# Nanobody substitutions against a Thermosipho XRE family transcriptional regulator

Target sequence: MTLRELREKKMLTQQQLAKLIGVTQRTISAYEIGQAKPSLDVAIRLAKALGVSVEDVFEAWVEGKSSQSPSE

Starting nanobody, numbered sequentially along its chain: QVQLQESGGGSVQAGGSLTLSCAASGYISSIVLMGWFRQAPGKENEGVAAIDTGDGSTTYADSVKGRFTISRDNAKDTVYLRMNSLKPEDTAIYYCASLGFDASLGLFVWYWGQGTQVTVSS

The two are predicted to dock like this:
Amino acid sequence: MTLRELREKKMLTQQQLAKLIGVTQRTISAYEIGQAKPSLDVAIRLAKALGVSVEDVFEAWVEGKSSQSPSE
Amino acid sequence: QVQLQESGGGSVQAGGSLTLSCAASGYISSIVLMGWFRQAPGKENEGVAAIDTGDGSTTYADSVKGRFTISRDNAKDTVYLRMNSLKPEDTAIYYCASLGFDASLGLFVWYWGQGTQVTVSS
């Protein structure tokens, strides 16, 4: 399950999630397509807001990155 | 820090209506999102409807759009799910959930109610 899928399962928009974890909506989009990697602090905030473990956040980030080109 | 109590569940025939209520108590000023999730037997938990406590914007699952309405009390401690045109597929345990700030962790976390059963018979 990708980061985007985890977010949508919790009924959150990118803008809402960005506000919760203290980043921009553009940064959430970059995390979801694998163009940026969340720091440990941000990954913990993501995990709590998405109702998953930090390990799940990392696996979801890897899956989203694998589904898209990192350079794009 | 936040407690949630659902009510209003029950049995209804297809085409009928129910309204669920969720009362929040505790540190309710920290709540930024409230909503309803449901779990049918043998299925994963799924989001149904949510409301942003700041700007009042709502989100619905595609399966319930046009049939369900989420709303919030002016006191901002109770949310409602008005369910119309109910189908047997809507049979599930419905959970109230809220996303609120936990000061001891310094993080936003999910709080869950105990669930209320909705049964829609054909």

All structures and outcomes here reflect how a computer model sees the interface, and none is a laboratory measurement.

## Round 1: Thr59→Asn and Trp110→Leu

Q: The starting nanobody is the first template, or best design so far. How does it fare with Thr59→Asn in CDR2 and Trp110→Leu in CDR3?

A: Predicted binding is far weaker, so the template stays. Its Thr59 rests against target Met11, while its Trp110 lies against target Lys10 and hydrogen-bonds to the backbone of target Ala49. The variant cannot be placed reliably. Leucine lacks tryptophan's ring NH, a possible cause, though either substitution could contribute.

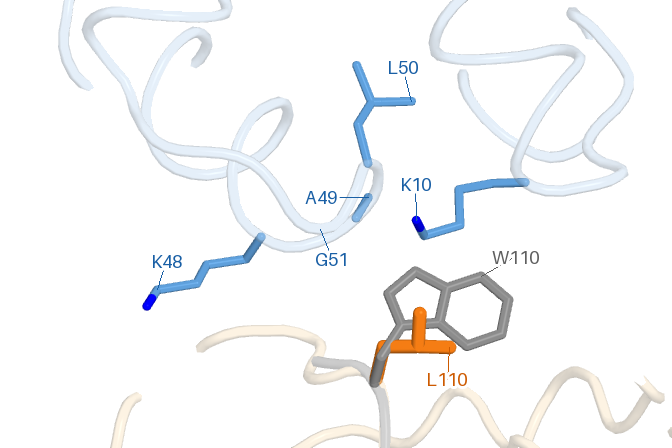
Trp110→Leu is overlaid on the template's pose near target Lys10 and Ala49, with the old side chain gray, the new one orange and target residues blue. The close-ups each come from a single predicted structure, whose polar contacts are dashed; some don't hold up in repeat predictions, and the text doesn't count them.

## Round 2: Leu33→Ile and Thr59→Ser

Q: What follows from Leu33→Ile in CDR1 together with Thr59→Ser?

A: The pair is predicted to improve binding, and both enter the template. Ile33 keeps leucine's hydrophobic contact with target Leu12, while the smaller Ser59 only grazes target Met11. These contacts do not explain the gain.

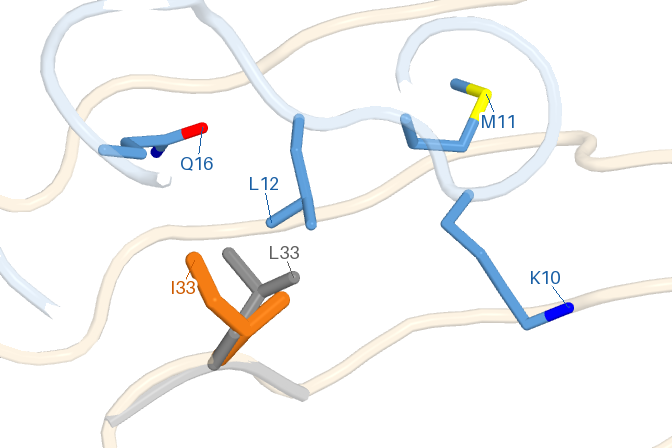
Leu33→Ile is shown beside target Met11, Leu12 and Gln16.

## Round 3: Ala50→Gln and Trp110→Tyr

Q: How does Ala50→Gln in CDR2 fare alongside Trp110→Tyr?

A: This variant ranks far worse. The template's Ala50 sits against target Met11, but the variant has no dependable placement. Glutamine may crowd that spot, and tyrosine, though aromatic, may miss the bond that Trp110 makes to target Ala49.

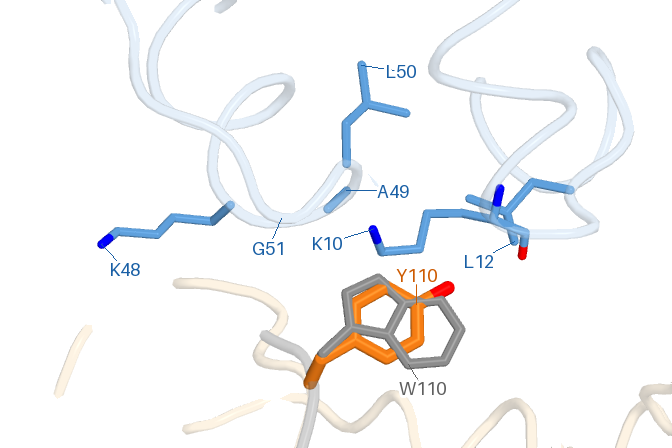
Trp110→Tyr is overlaid on the template's pose near target Lys10 and Ala49.

## Round 4: Leu99→Ile and Leu107→Trp

Q: What do Leu99→Ile and Leu107→Trp do in CDR3?

A: They are predicted to impair binding. Ile99 still meets target Leu20. Trp107 keeps leucine's contact with target Lys48 but trades Arg45 for Ile44 on that helix. Binder Ile33 gains target Gln16, while binder Val109 loses Lys48, perhaps because the bulky ring shifts the loop.

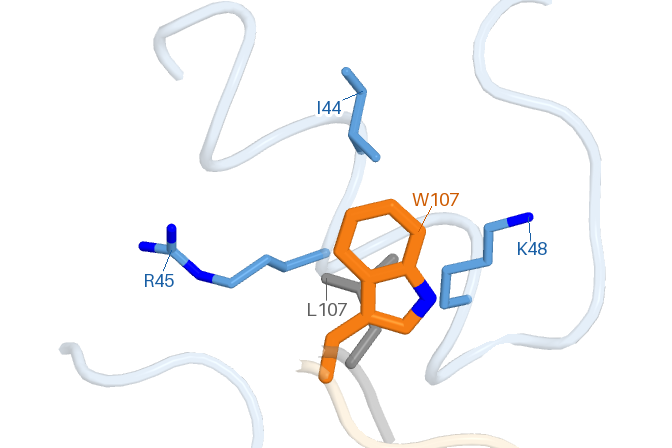
Leu107→Trp is shown with target Ile44, Arg45 and Lys48.

## Round 5: Val32→His and Ser59→Leu

Q: What happens with Val32→His in CDR1 and Ser59→Leu?

A: The design is predicted to bind worse. His32 touches target Leu20 as valine does, and Leu59 spreads across the target's Met11, Leu12 and Thr13 loop. Binder Ile33 also reaches target Gln16, and binder Leu99 reaches target Leu12. The added contacts leave the decline unexplained, although polar histidine may suit a leucine neighbour poorly.

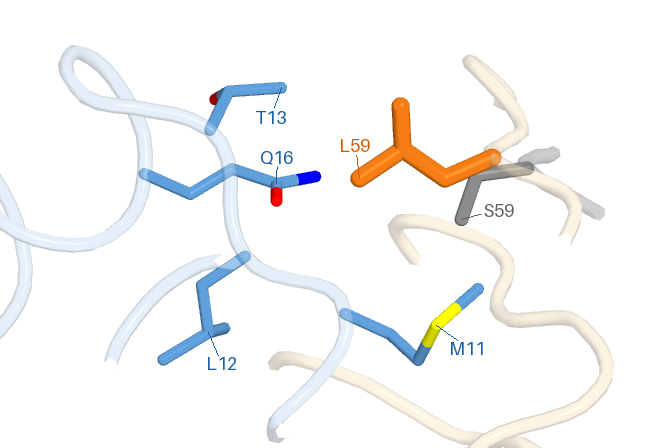
Ser59→Leu is shown with target Met11, Leu12 and Thr13.

## Round 6: Ala50→Ser and Leu99→Phe

Q: How does Ala50→Ser combine with Leu99→Phe?

A: Together they are predicted to diminish binding greatly. Ser50 replaces a nonpolar contact with target Met11 by a hydrogen bond to its backbone. Phe99 keeps target Leu20 and adds Ala49, but binder Phe108 loses Leu20, suggesting that the rings compete for room. Binder Asp52 also exchanges its hydrogen bond to target Gln16 for a salt bridge with target Lys19.

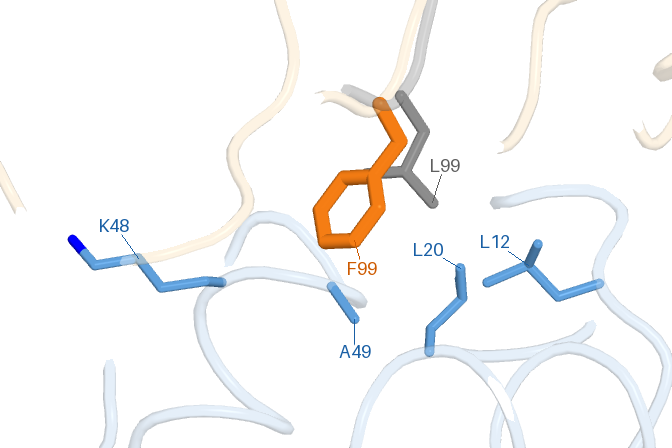
Leu99→Phe is shown among target Leu12, Leu20 and Ala49.

## Round 7: Asp52→Glu and Ser59→Gly

Q: What comes of Asp52→Glu and Ser59→Gly, both in CDR2?

A: Predicted binding is weaker. Glu52 preserves the hydrogen bond to target Gln16 and also leans against it, while Gly59, like serine, hardly reaches target Met11. Binder Ile33 loses target Leu12. The longer acid or the more flexible glycine may disturb that neighbouring contact.

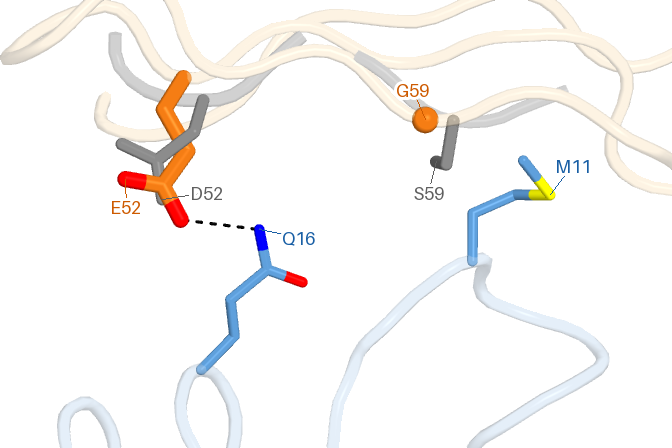
Asp52→Glu and Ser59→Gly are shown with target Met11 and Gln16.

## Round 8: Ile33→Val and Phe108→Leu

Q: How does the template respond to Ile33→Val with Phe108→Leu in CDR3?

A: The result ranks worse. Val33 retains target Leu12, and Leu108 adds target Lys48 and Ala49 to phenylalanine's Leu20 contact. Binder Leu99 gains target Leu12 and Ala49, and binder Asp52 pairs with target Lys19. However, binder Ala50, Leu107 and Val109 lose target Met11, Arg45 and Lys48, respectively. The smaller side chains may let the interface settle less favorably.

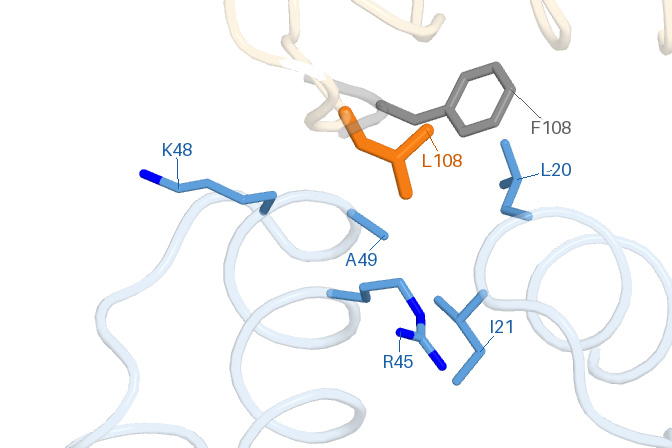
Phe108→Leu is shown near target Leu20, Lys48 and Ala49.

## Round 9: Ile33→Pro and Ser59→Thr

Q: What is the effect of Ile33→Pro with Ser59→Thr?

A: The variant is predicted to bind far worse. Pro33 keeps target Leu12 and adds Gln16, and Thr59 closes on target Met11. Binder Leu99 gains target Leu12, but binder Ala50 loses Met11. Proline, with its constrained backbone and missing NH, is the likelier cause, since threonine merely restores the starting residue.

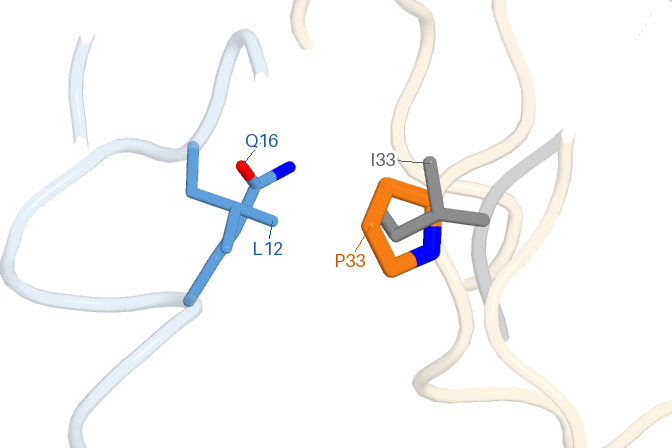
Ile33→Pro is shown with target Leu12 and Gln16.

## Round 10: Asp52→Gly and Ser57→Arg

Q: How do Asp52→Gly and Ser57→Arg fare in CDR2?

A: Predicted binding is much weaker. In the template, Asp52 hydrogen-bonds to target Gln16 and Ser57 brushes it, whereas the variant's placement is uncertain. Glycine removes the bonding side chain, and arginine brings positive charge toward a lysine-rich surface. Either could be costly.

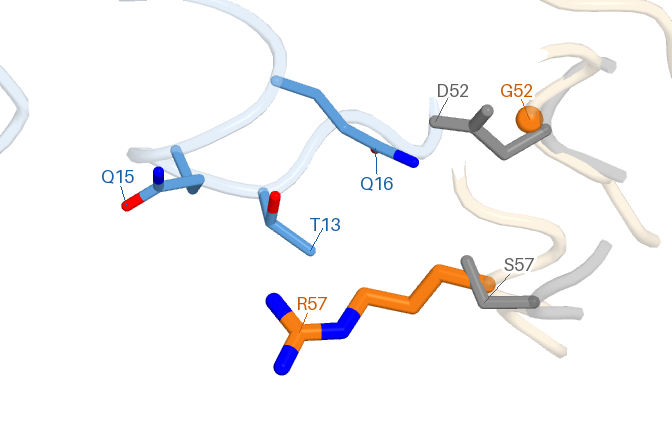
Asp52→Gly and Ser57→Arg are shown near target Thr13, Gln15 and Gln16.

## Round 11: Asp52→Thr and Trp110→Phe

Q: What happens when Asp52→Thr accompanies Trp110→Phe?

A: The pair is predicted to impair binding severely, and no trustworthy complex emerges. Threonine may be too short to reach target Gln16, and phenylalanine's ring cannot donate a hydrogen bond to target Ala49. Leucine, tyrosine and phenylalanine at binder position 110 all share this outcome, though each comes with another substitution.

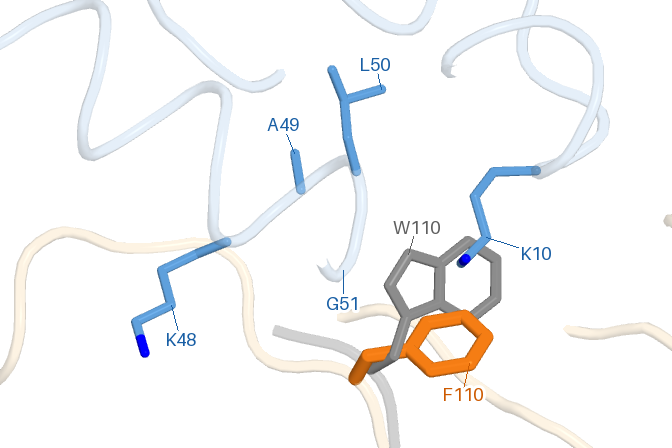
Trp110→Phe is overlaid on the template's pose near target Lys10 and Ala49.

## Round 12: Ile33→Lys and Leu107→Glu

Q: What do the charged substitutions Ile33→Lys and Leu107→Glu do?

A: The design ranks far worse and has no reliable binding position. Lysine puts a charge where Ile33 meets the target's hydrophobic Leu12. Glutamate might seem suited to target Arg45 and Lys48, but Leu107 probably uses the nonpolar stems of those side chains. The two effects cannot be separated.

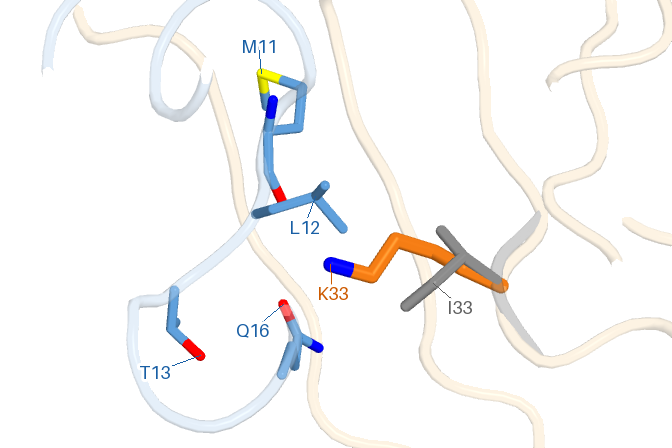
Ile33→Lys is overlaid on the template's pose near target Leu12 and Gln16.

## Round 13: Gly100→Ser and Leu105→Ser

Q: What follows from Gly100→Ser and Leu105→Ser in CDR3?

A: They are predicted to boost binding, and both join the template. Neither position touches the target consistently before or after, yet binder Leu99 gains target Leu12. The effect may be indirect: replacing glycine could steady the loop, and replacing leucine could remove exposed hydrophobic surface.

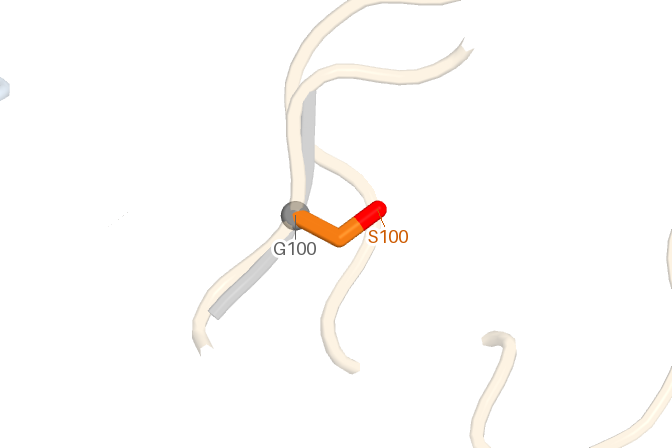
Gly100→Ser is shown with no target residue near enough to draw.

## Round 14: Ile33→Arg and Ser59→Thr

Q: How does the updated template take Ile33→Arg with Ser59→Thr?

A: Predicted binding is far weaker. Arg33 keeps target Leu12 and hydrogen-bonds to target Gln16 and the Met11 backbone, while Thr59, like serine, only skims Met11. Binder Val32, Asp52 and Leu99 lose target Leu20, Gln16 and Leu12, respectively. Arginine appears to win its bonds by displacing its neighbours.

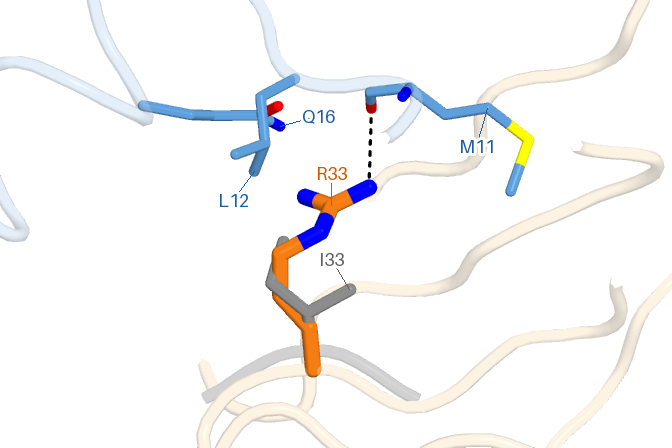
Ile33→Arg is shown with target Met11, Leu12 and Gln16.

## Round 15: Ser59→Thr and Phe108→Tyr

Q: What results from Ser59→Thr with Phe108→Tyr?

A: Predicted binding is about the same, so the template stays. Thr59 sits more firmly against target Met11. Tyr108 keeps the ring contact with target Leu20 but lacks the backbone-to-backbone hydrogen bond between this template's Phe108 and target Ala49. The changes may offset each other, or both may matter little.

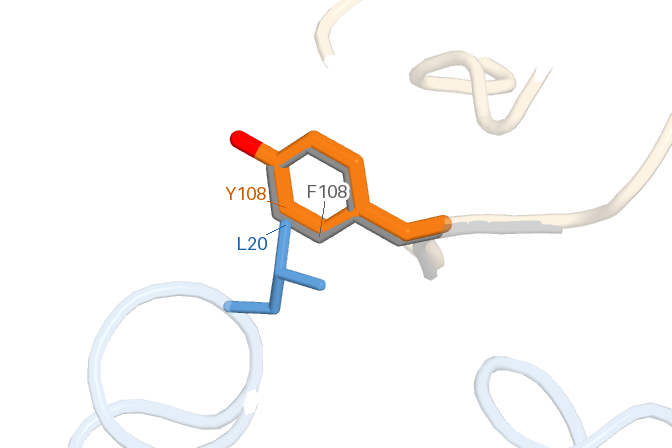
Phe108→Tyr is shown beside target Leu20.

## Round 16: Ala50→Gly and Val109→Leu

Q: How does Ala50→Gly fare with Val109→Leu in CDR3?

A: The combination is predicted to diminish binding sharply, and the complex cannot be modelled with confidence. Glycine removes the methyl group that meets target Met11, while leucine may fit poorly where Val109 rests against target Lys48. Either could be responsible.

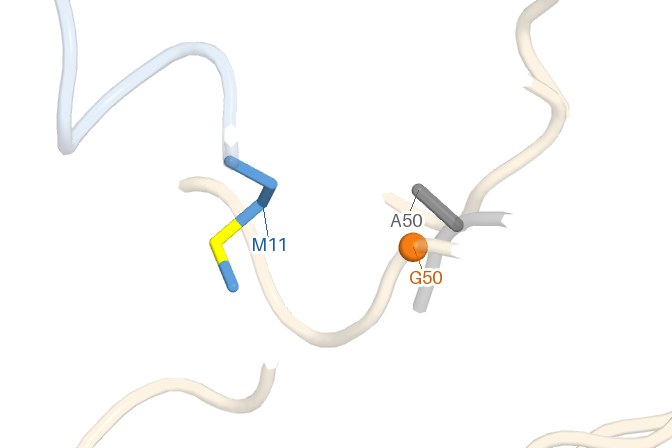
Ala50→Gly is shown near target Met11.

## Round 17: Ser59→Asn and Phe108→Trp

Q: What is the effect of Ser59→Asn with Phe108→Trp?

A: This variant is predicted to bind worse. Asn59 moves against target Met11 and hydrogen-bonds to its backbone. Trp108 keeps phenylalanine's contacts with target Leu20 and Ala49 and adds a bond to the Leu20 backbone. The contacts do not account for the decline, though burying polar groups may cost more than the new bonds repay.

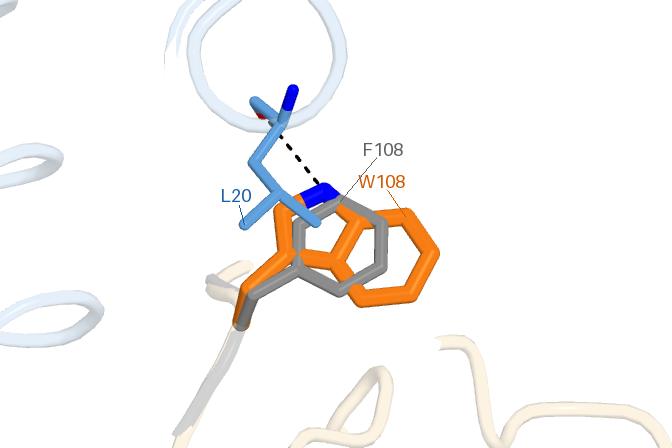
Phe108→Trp is shown beside target Leu20.

## Round 18: Val32→Ala and Ser59→Thr

Q: What comes of Val32→Ala with Ser59→Thr?

A: Predicted binding is stronger, and both substitutions are kept. Ala32 nearly gives up valine's contact with target Leu20, Thr59 settles against target Met11, and binder Ile33 gains target Gln16. A smaller residue at position 32 may let CDR1 sit better, but neither substitution is tested alone.

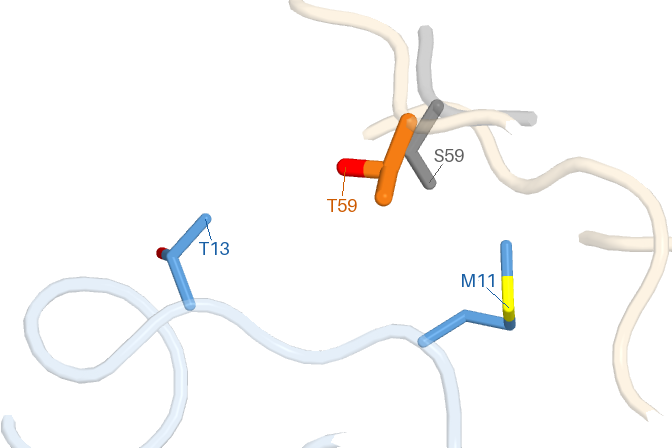
Ser59→Thr is shown with target Met11 and Thr13.

## The final design

The round 18 design is the best overall: QVQLQESGGGSVQAGGSLTLSCAASGYISSIAIMGWFRQAPGKENEGVAAIDTGDGSTTYADSVKGRFTISRDNAKDTVYLRMNSLKPEDTAIYYCASLSFDASSGLFVWYWGQGTQVTVSS

It is predicted to bind far better than the starting nanobody, with a confidently modelled interface. It carries Val32→Ala, Leu33→Ile, Gly100→Ser and Leu105→Ser, while position 59 is back to threonine.

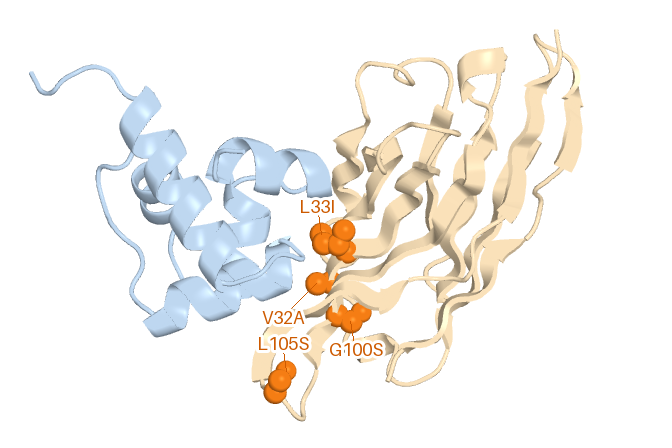
The final complex shows the target in pale blue, the binder in pale orange and the side chains that differ from the start as orange spheres.

## What this target wants from a binder

The predictions favor compact, largely nonpolar side chains against the target's Met11 and Leu12 loop: binder Ile33 and Ala50, with threonine or serine at 59. Binder Asp52 supplies a hydrogen bond to target Gln16. In the binder's framework, Phe37 covers target Lys10 and Met11, and Glu44 forms a salt bridge with target Lys9, though neither is varied here.

From CDR3, they favor Leu99 against target Leu12 and Leu20, phenylalanine or perhaps tyrosine at 108 against Leu20, and aliphatic Leu107 and Val109 along the target helix bearing Ile44, Arg45 and Lys48. Binder Trp110 appears especially worth keeping for its contact with target Lys10 and its bond to the Ala49 backbone. At the margins, the best design has alanine at binder position 32 and serines at 100 and 105.

The predictions disfavor designs with charge or proline at binder position 33, replacements at 50, 52 or 110, or large rings at 99 or 107. Because the substitutions come in pairs, each of these preferences is an inference. New contacts alone are a poor guide, and the predictions tend to favor modest changes that preserve the existing ones.